User: How can a small helical binder cover a site where oily side chains lie mixed in among charged and polar ones? The target is a hemerythrin family protein from Holophagaceae.

Target sequence: MGLIEWSAALETGDARIDEQHRTLVKAFNDLEDALARRRGREAASRTLLFLVGYATEHFQMEEKLMDDAGFPDAARHKRFHHDLVVKLSALLTSYTQGSATLNPDVMGFLEGWLVEHILGEDQRLAQFLRAH

Starting binder: NEEEEDEEELEKELEKILKKLERKIENKEMNKEEILVLRAKTFGKVFRMAKENGVDIDKIIDKMYEVTLKVAKLIQ

Here is the predicted structure of the unmutated complex.
Amino acid sequence: MGLIEWSAALETGDARIDEQHRTLVKAFNDLEDALARRRGREAASRTLLFLVGYATEHFQMEEKLMDDAGFPDAARHKRFHHDLVVKLSALLTSYTQGSATLNPDVMGFLEGWLVEHILGEDQRLAQFLRAH
Amino acid sequence: NEEEEDEEELEKELEKILKKLERKIENKEMNKEEILVLRAKTFGKVFRMAKENGVDIDKIIDKMYEVTLKVAKLIQ
Repeated sequence: MGLIEWSAALETGDARIDEQHRTLVKAFNDLEDALARRRGREAASRTLLFLVGYATEHFQMEEKLMDDAGFPDAARHKRFHHDLVVKLSALLTSYTQGSATLNPDVMGFLEGWLVEHILGEDQRLAQFLRAH
Repeated sequence: NEEEEDEEELEKELEKILKKLERKIENKEMNKEEILVLRAKTFGKVFRMAKENGVDIDKIIDKMYEVTLKVAKLIQ
């Protein structure tokens, strides 16, 4: 099973961040569902596009929060966001063209990447925002 | 009605943003990575604007998919 189940363990305590994280998790699960139901490359590509677009919007929101609050690790966190955006955008292109597949290894990477982002760097940001 | 007219006008604005992206990519000195990042950031901006203005992203997603295909061809 490749679905991410939302739980309190994923919550950062920042309502705006947590709401967007729920949407990200849903977008990932929609992609898994599209693949599991064999809805075709175009349908799965649209779902992946939604994931990429929403993830990028989410990163932009976090970066604004970092700048407004003076988050000391902002540059490092933004570099992490940039690197992930590059990978996601490249995957969107190659999958949509038919030159890549979304096999279990790729989906496992995406799942791990999402959970690690939520439980790692975003927890640190949310903790800083609460203290400041 | 007024709500439908405002939503349609915003959709046209969002499409203009996507067209500007296409022209930038066609007329640029950007490498592959820069193009992919610019497209993703533009998509994020479109998502944010749609959310802030109450526009259902599904109404613009078809256009974004078209942009994805066009950009893919340009960087092949």

Model: It has to shield the oily groups from water without stranding the polar ones. At the start, the binder's second and third helices lie across a helical face of the target, where nonpolar Leu49, Phe50 and Leu92 sit among residues such as Arg46, Glu57, Ser89 and Thr96. All structures here are computed, and every verdict on binding comes from a prediction about the interface, with nothing measured.

User: What happens with Met64 to Tyr, in the binder's third helix?

Model: Predicted affinity decreases sharply. Both side chains pack against the target's Leu49, while elsewhere the binder's Val37 and Phe47 lose touch with the target's His82 and Tyr54. A rigid ring may be too bulky for a space that flexible methionine can adapt to. The starting design remains the running best.

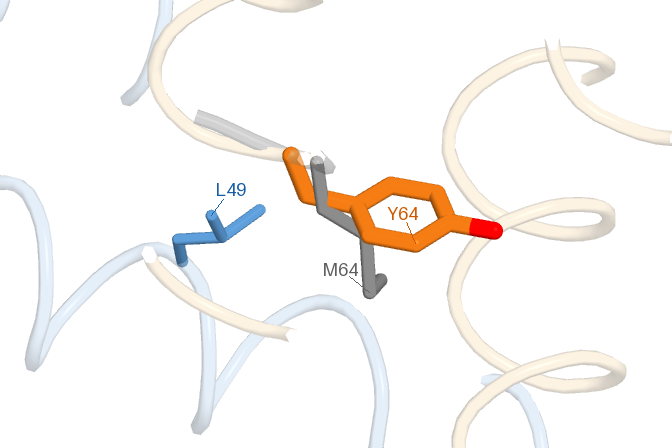
Met64 to Tyr beside the target's Leu49, with the old side chain gray, the new one orange and target residues blue. Dashes in these pictures mark polar contacts in a single prediction; the discussion ignores those that don't recur across predictions.

User: And Ile61 to Glu, on the same helix?

Model: Predicted binding is about the same. Isoleucine packs on the target's Leu49, whereas glutamate forms a salt bridge with the target's Arg46. The charge pair may offset the lost nonpolar contact in this design. Ile61 stays.

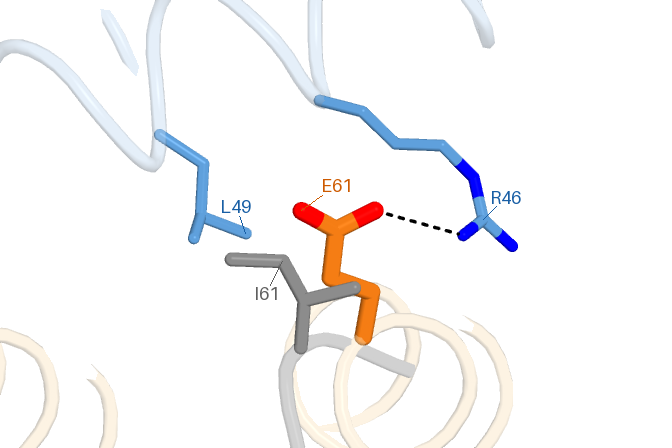
Ile61 to Glu, with the target's Arg46 and Leu49.

User: What about Ala40 to Pro, in the second helix?

Model: The design is far less likely to bind, by the model. Alanine only grazes the target, and proline packs on its Val85 and Ser89, but the binder's Glu33 loses its hold on the target's His82 and Val86. Proline cannot donate a backbone hydrogen bond, so it probably distorts the helix. The edit is dropped.

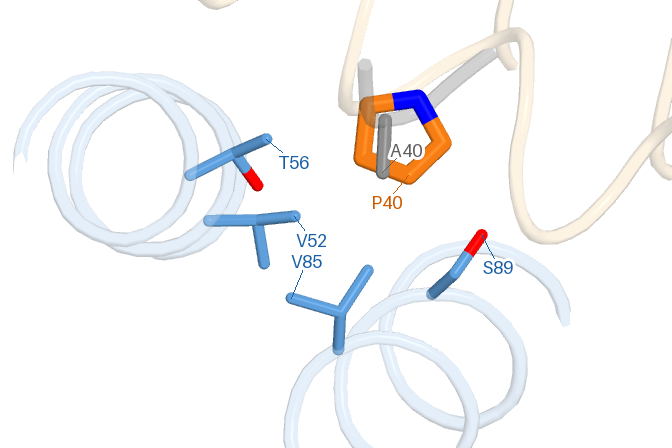
Ala40 to Pro, near the target's Val52, Thr56, Val85 and Ser89.

User: How does Arg48 to Lys fare, further along that helix?

Model: It leaves predicted affinity essentially unchanged. Lysine keeps the positive charge and the packing against the target's Glu57, but gives up arginine's hydrogen bond to the target's Gln60. That bond seems to add little. The running best keeps arginine.

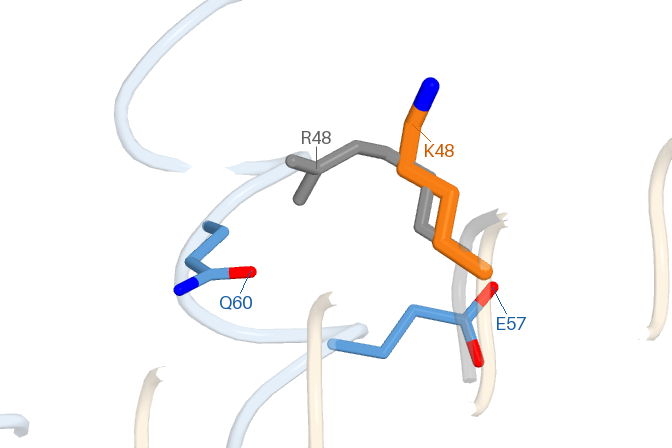
Arg48 to Lys, with the target's Glu57 and Gln60.

User: What does Tyr65 to Trp do in the third helix?

Model: The model sees no real change in binding. Tyrosine spreads across the target's Glu42, Ser45, Arg46, Leu49 and Thr96, while tryptophan holds only Ser45 and Thr96. New contacts elsewhere, including a salt bridge from the binder's Lys51 to the target's Glu57, may compensate. Tyrosine is retained.

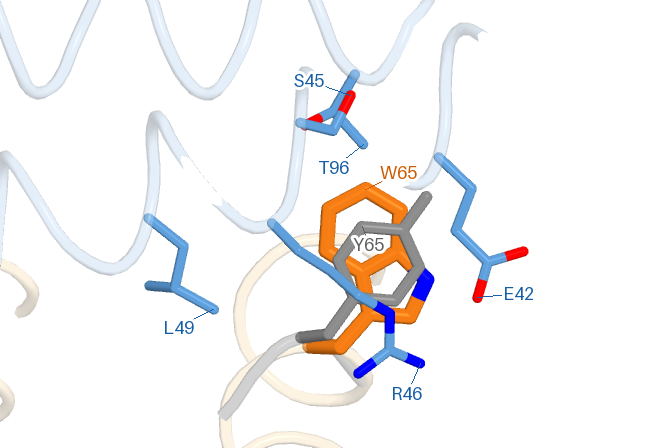
Tyr65 to Trp among the target's Glu42, Ser45, Arg46, Leu49 and Thr96.

User: And Thr68 to Val, a turn further on?

Model: This edit is predicted to strengthen binding. Both residues pack on the target's Leu92 and Thr96, and the binder's Ile61 now also reaches the target's Phe50. Valine has nearly threonine's shape, with a methyl in place of the hydroxyl. The likely benefit is that a polar group no longer has to shed water to sit against leucine. The Val68 design becomes the running best.

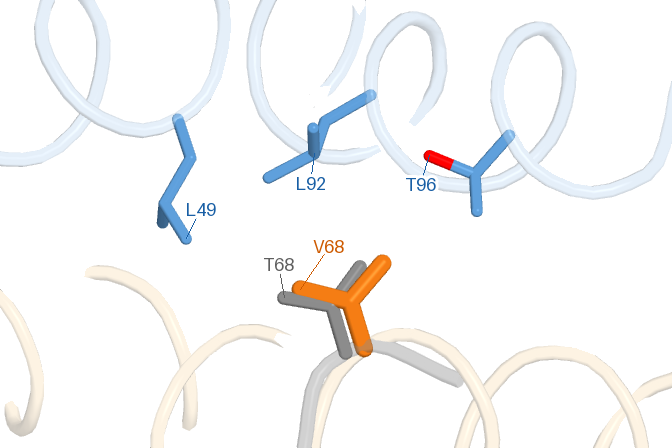
Thr68 to Val, with the target's Leu49, Leu92 and Thr96.

User: What comes of Arg39 to His, in the second helix?

Model: Predicted affinity holds about level. Arginine hydrogen bonds to the target's Ser89, including its backbone, and to Thr93. Histidine keeps a bond to Ser89 alone, but the binder's Val68, Val71 and Ala72 now pack on Thr93, which may make up the difference. Arg39 stays.

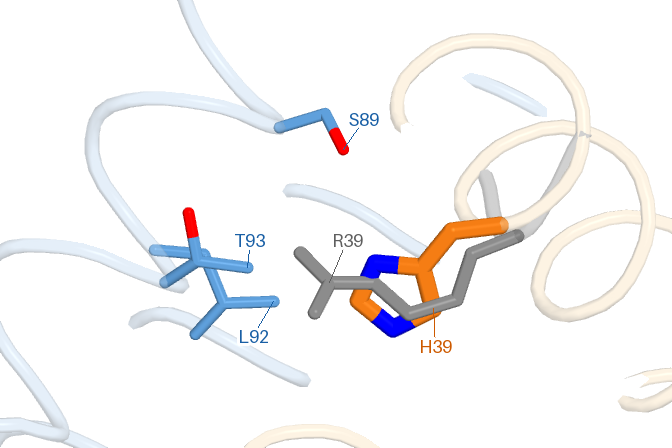
Arg39 to His, near the target's Ser89, Leu92 and Thr93.

User: How about Phe43 to Arg, one turn along?

Model: Binding is predicted to weaken greatly. Phenylalanine packs on the target's Leu49, and with arginine the model cannot settle on a reliable placement, so there are no new contacts to interpret. Forcing a charge against a nonpolar patch is a plausible cause. The edit is discarded.

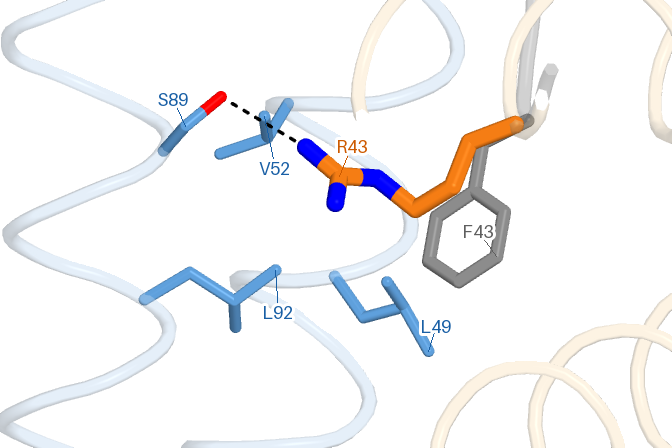
Phe43 to Arg, with the target's Leu49, Val52, Ser89 and Leu92.

User: What does Arg48 to Lys do now that Val68 is present?

Model: Again, predicted binding hardly moves. As before, lysine rests on the target's Glu57 and lacks the hydrogen bond to its Gln60, which supports the idea that this bond is dispensable. The running best is unchanged.

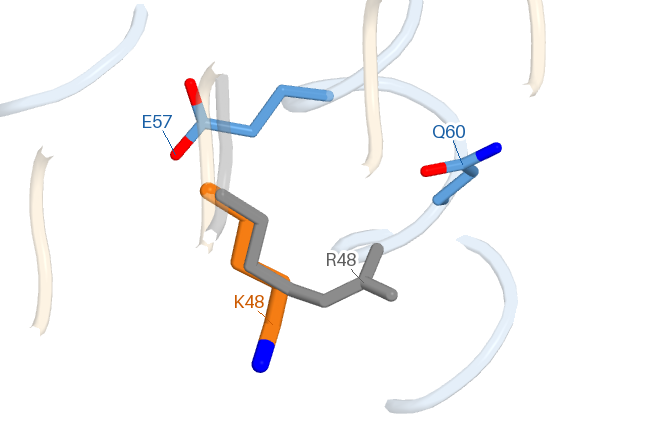
Arg48 to Lys beside the target's Glu57 and Gln60.

User: And Ala72 to Met, late in the third helix?

Model: The design is about as likely to bind as the running best, by the model. Alanine touches the target's Gln97, and the longer methionine also covers Thr93 and Thr96, while the binder's Glu33 loses its hydrogen bond to the target's His82. Covering more of this fairly polar rim may be worth little. Alanine remains.

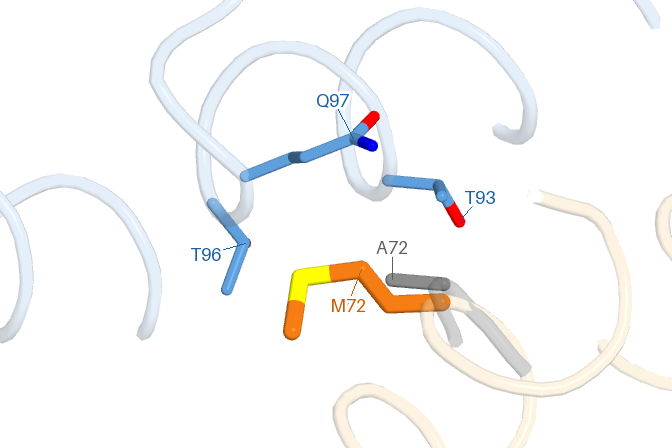
Ala72 to Met, with the target's Thr93, Thr96 and Gln97.

User: How does Tyr65 to Trp behave alongside Val68?

Model: It makes no clear difference to predicted affinity. This time tryptophan keeps tyrosine's contacts with the target's Glu42, Ser45, Arg46 and Thr96, missing only Leu49. Either broad aromatic ring appears able to serve here, and Tyr65 stays.

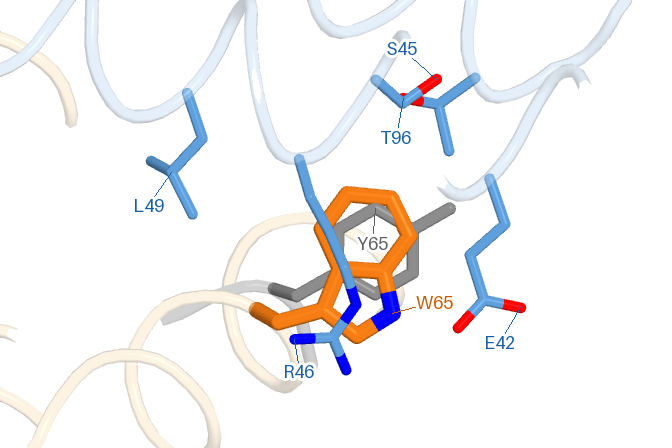
Tyr65 to Trp, shown with the target's Glu42, Ser45, Arg46, Leu49 and Thr96.

User: What about Ile61 to Val?

Model: Modelled binding stays much the same. Isoleucine packs on the target's Leu49 and Phe50, and valine on its Arg46 and Phe50. The shorter side chain is still branched and nonpolar, which seems enough to cover the phenylalanine. The running best keeps isoleucine.

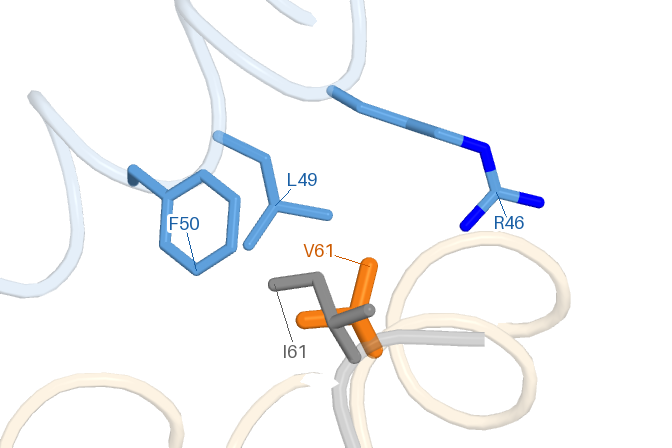
Ile61 to Val, near the target's Arg46, Leu49 and Phe50.

User: What happens with Met64 to Ala?

Model: Predicted affinity increases. Alanine still packs on the target's Leu49. The binder's Ala40 and Lys41 now meet the target's Thr56, and its Arg48 trades the bond to Gln60 for a salt bridge with the target's Glu57. The Lys41 contact and that bridge also appear with Tyr64, so they alone cannot explain the gain. Taken together, the two edits at this position suggest that less bulk lets the helices settle better against the target. Ala64 joins Val68 in the running best.

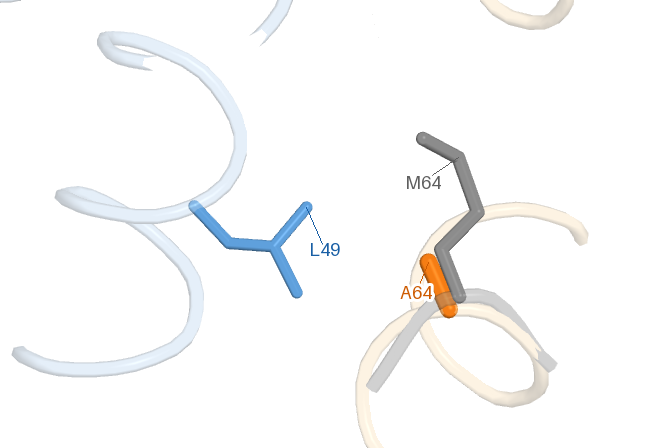
Met64 to Ala beside the target's Leu49.

User: And Ile57 to Pro, early in the binder's third helix?

Model: The model rates this design less likely to bind. Proline packs on the target's Phe50 just as isoleucine does, but the binder's Arg48 loses its salt bridge and its Leu69 leaves the target's Thr96. Proline's constrained backbone may shift how the helix sits. Isoleucine is kept.

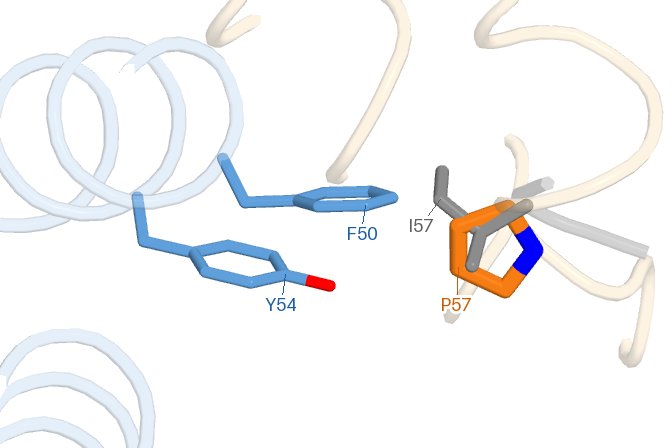
Ile57 to Pro, with the target's Phe50 and Tyr54.

User: What does Ile61 to Glu do with both Val68 and Ala64 in place?

Model: Predicted affinity decreases steeply. Isoleucine now packs on the target's Arg46 and Phe50, whereas glutamate only brushes them and forms no salt bridge. The binder's Phe47, Ile57 and Leu69 also lose contacts. In the starting design the same edit is neutral and does pair with Arg46, so a charge here seems tolerable only when it finds a partner. Ile61 stays.

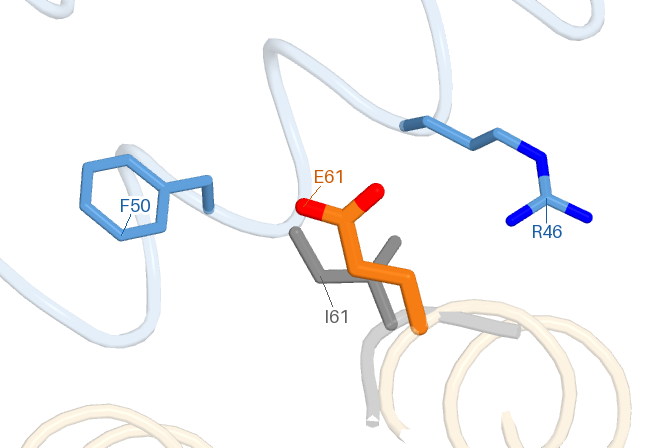
Ile61 to Glu, near the target's Arg46 and Phe50.

User: How does Arg39 to Tyr turn out?

Model: It is predicted to weaken binding. Tyrosine keeps hydrogen bonds to the target's Thr93 and the backbone of Ser89, and adds packing on Leu92. It loses the other bond to Ser89, and the binder's Ile57 comes away from the target's Phe50. Histidine keeps a Ser89 bond outside the backbone and does no harm, so that bond may matter, though the contacts do not settle it. Arginine remains.

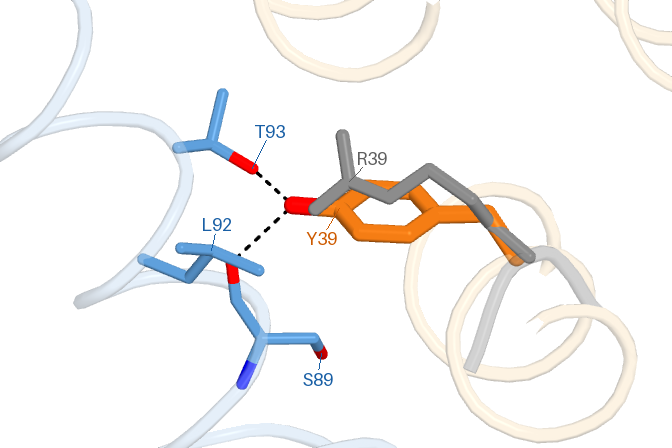
Arg39 to Tyr, with the target's Ser89, Leu92 and Thr93.

User: What about Arg48 to Gly?

Model: There is little change in predicted binding. The packing and salt bridge with the target's Glu57 disappear along with the side chain, while the binder's Leu36 and Val37 gain contacts at the other end of the helix. As the lysine designs also suggest, arginine is not essential here, perhaps because water competes for its polar partners. The edit is not carried forward.

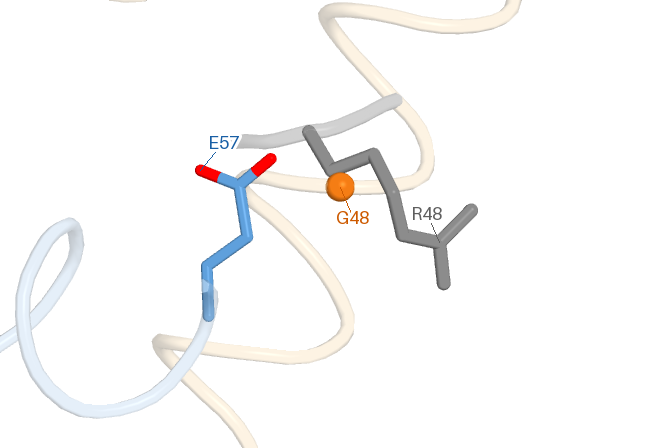
Arg48 to Gly beside the target's Glu57.

User: And Glu2 to Asn, in the binder's first helix?

Model: Predicted affinity is effectively unchanged. Neither residue makes a lasting contact with the target, so removing this charge has no evident way to affect the interface. Glu2 stays.

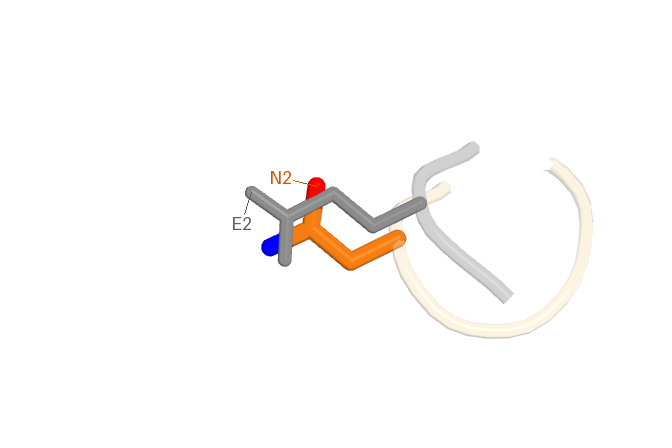
Glu2 to Asn, with no target residue close enough to be drawn.

User: Which design is best overall, and what does this target want from a binder?

Model: The best carries Thr68 to Val and Met64 to Ala. It is far more likely to bind than the starting design, by the model, and its interface is predicted with confidence.

Final binder: NEEEEDEEELEKELEKILKKLERKIENKEMNKEEILVLRAKTFGKVFRMAKENGVDIDKIIDKAYEVVLKVAKLIQ

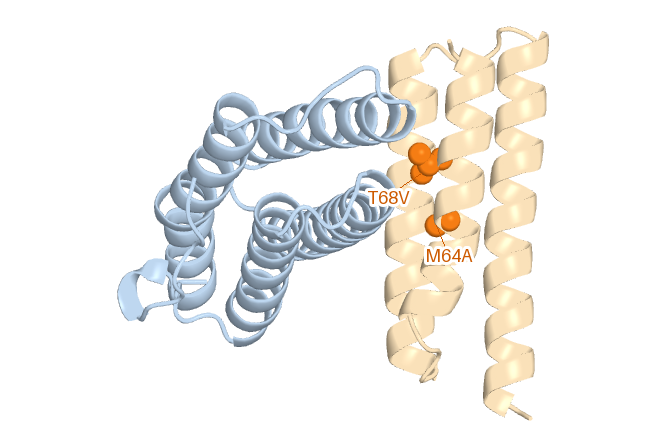
The final complex, with the target pale blue, the binder pale orange and the side chains that differ from the start as orange spheres.

The predictions favor well-fitted nonpolar cover for the target's Leu49, Phe50 and Leu92. On the binder, that means phenylalanine at 43, a small residue at 64, valine over threonine at 68, and isoleucine or valine at 61, with Ile57 against Phe50. Phe47 shares in this packing, though no edit tests it. Position 65 accepts tyrosine or tryptophan.

Around that core, the predictions favor arginine or histidine at the binder's position 39, bonding to the target's Ser89. The binder's Glu33 and Asp62 pair with the target's His82 and Arg46, but their value is not tested directly. Binder positions 2, 48 and 72 tolerate the edits tried without predicted gain.

The predictions argue against arginine at 43, an unpaired glutamate at 61, tyrosine at 39 or 64, and proline at the helical positions 40 and 57.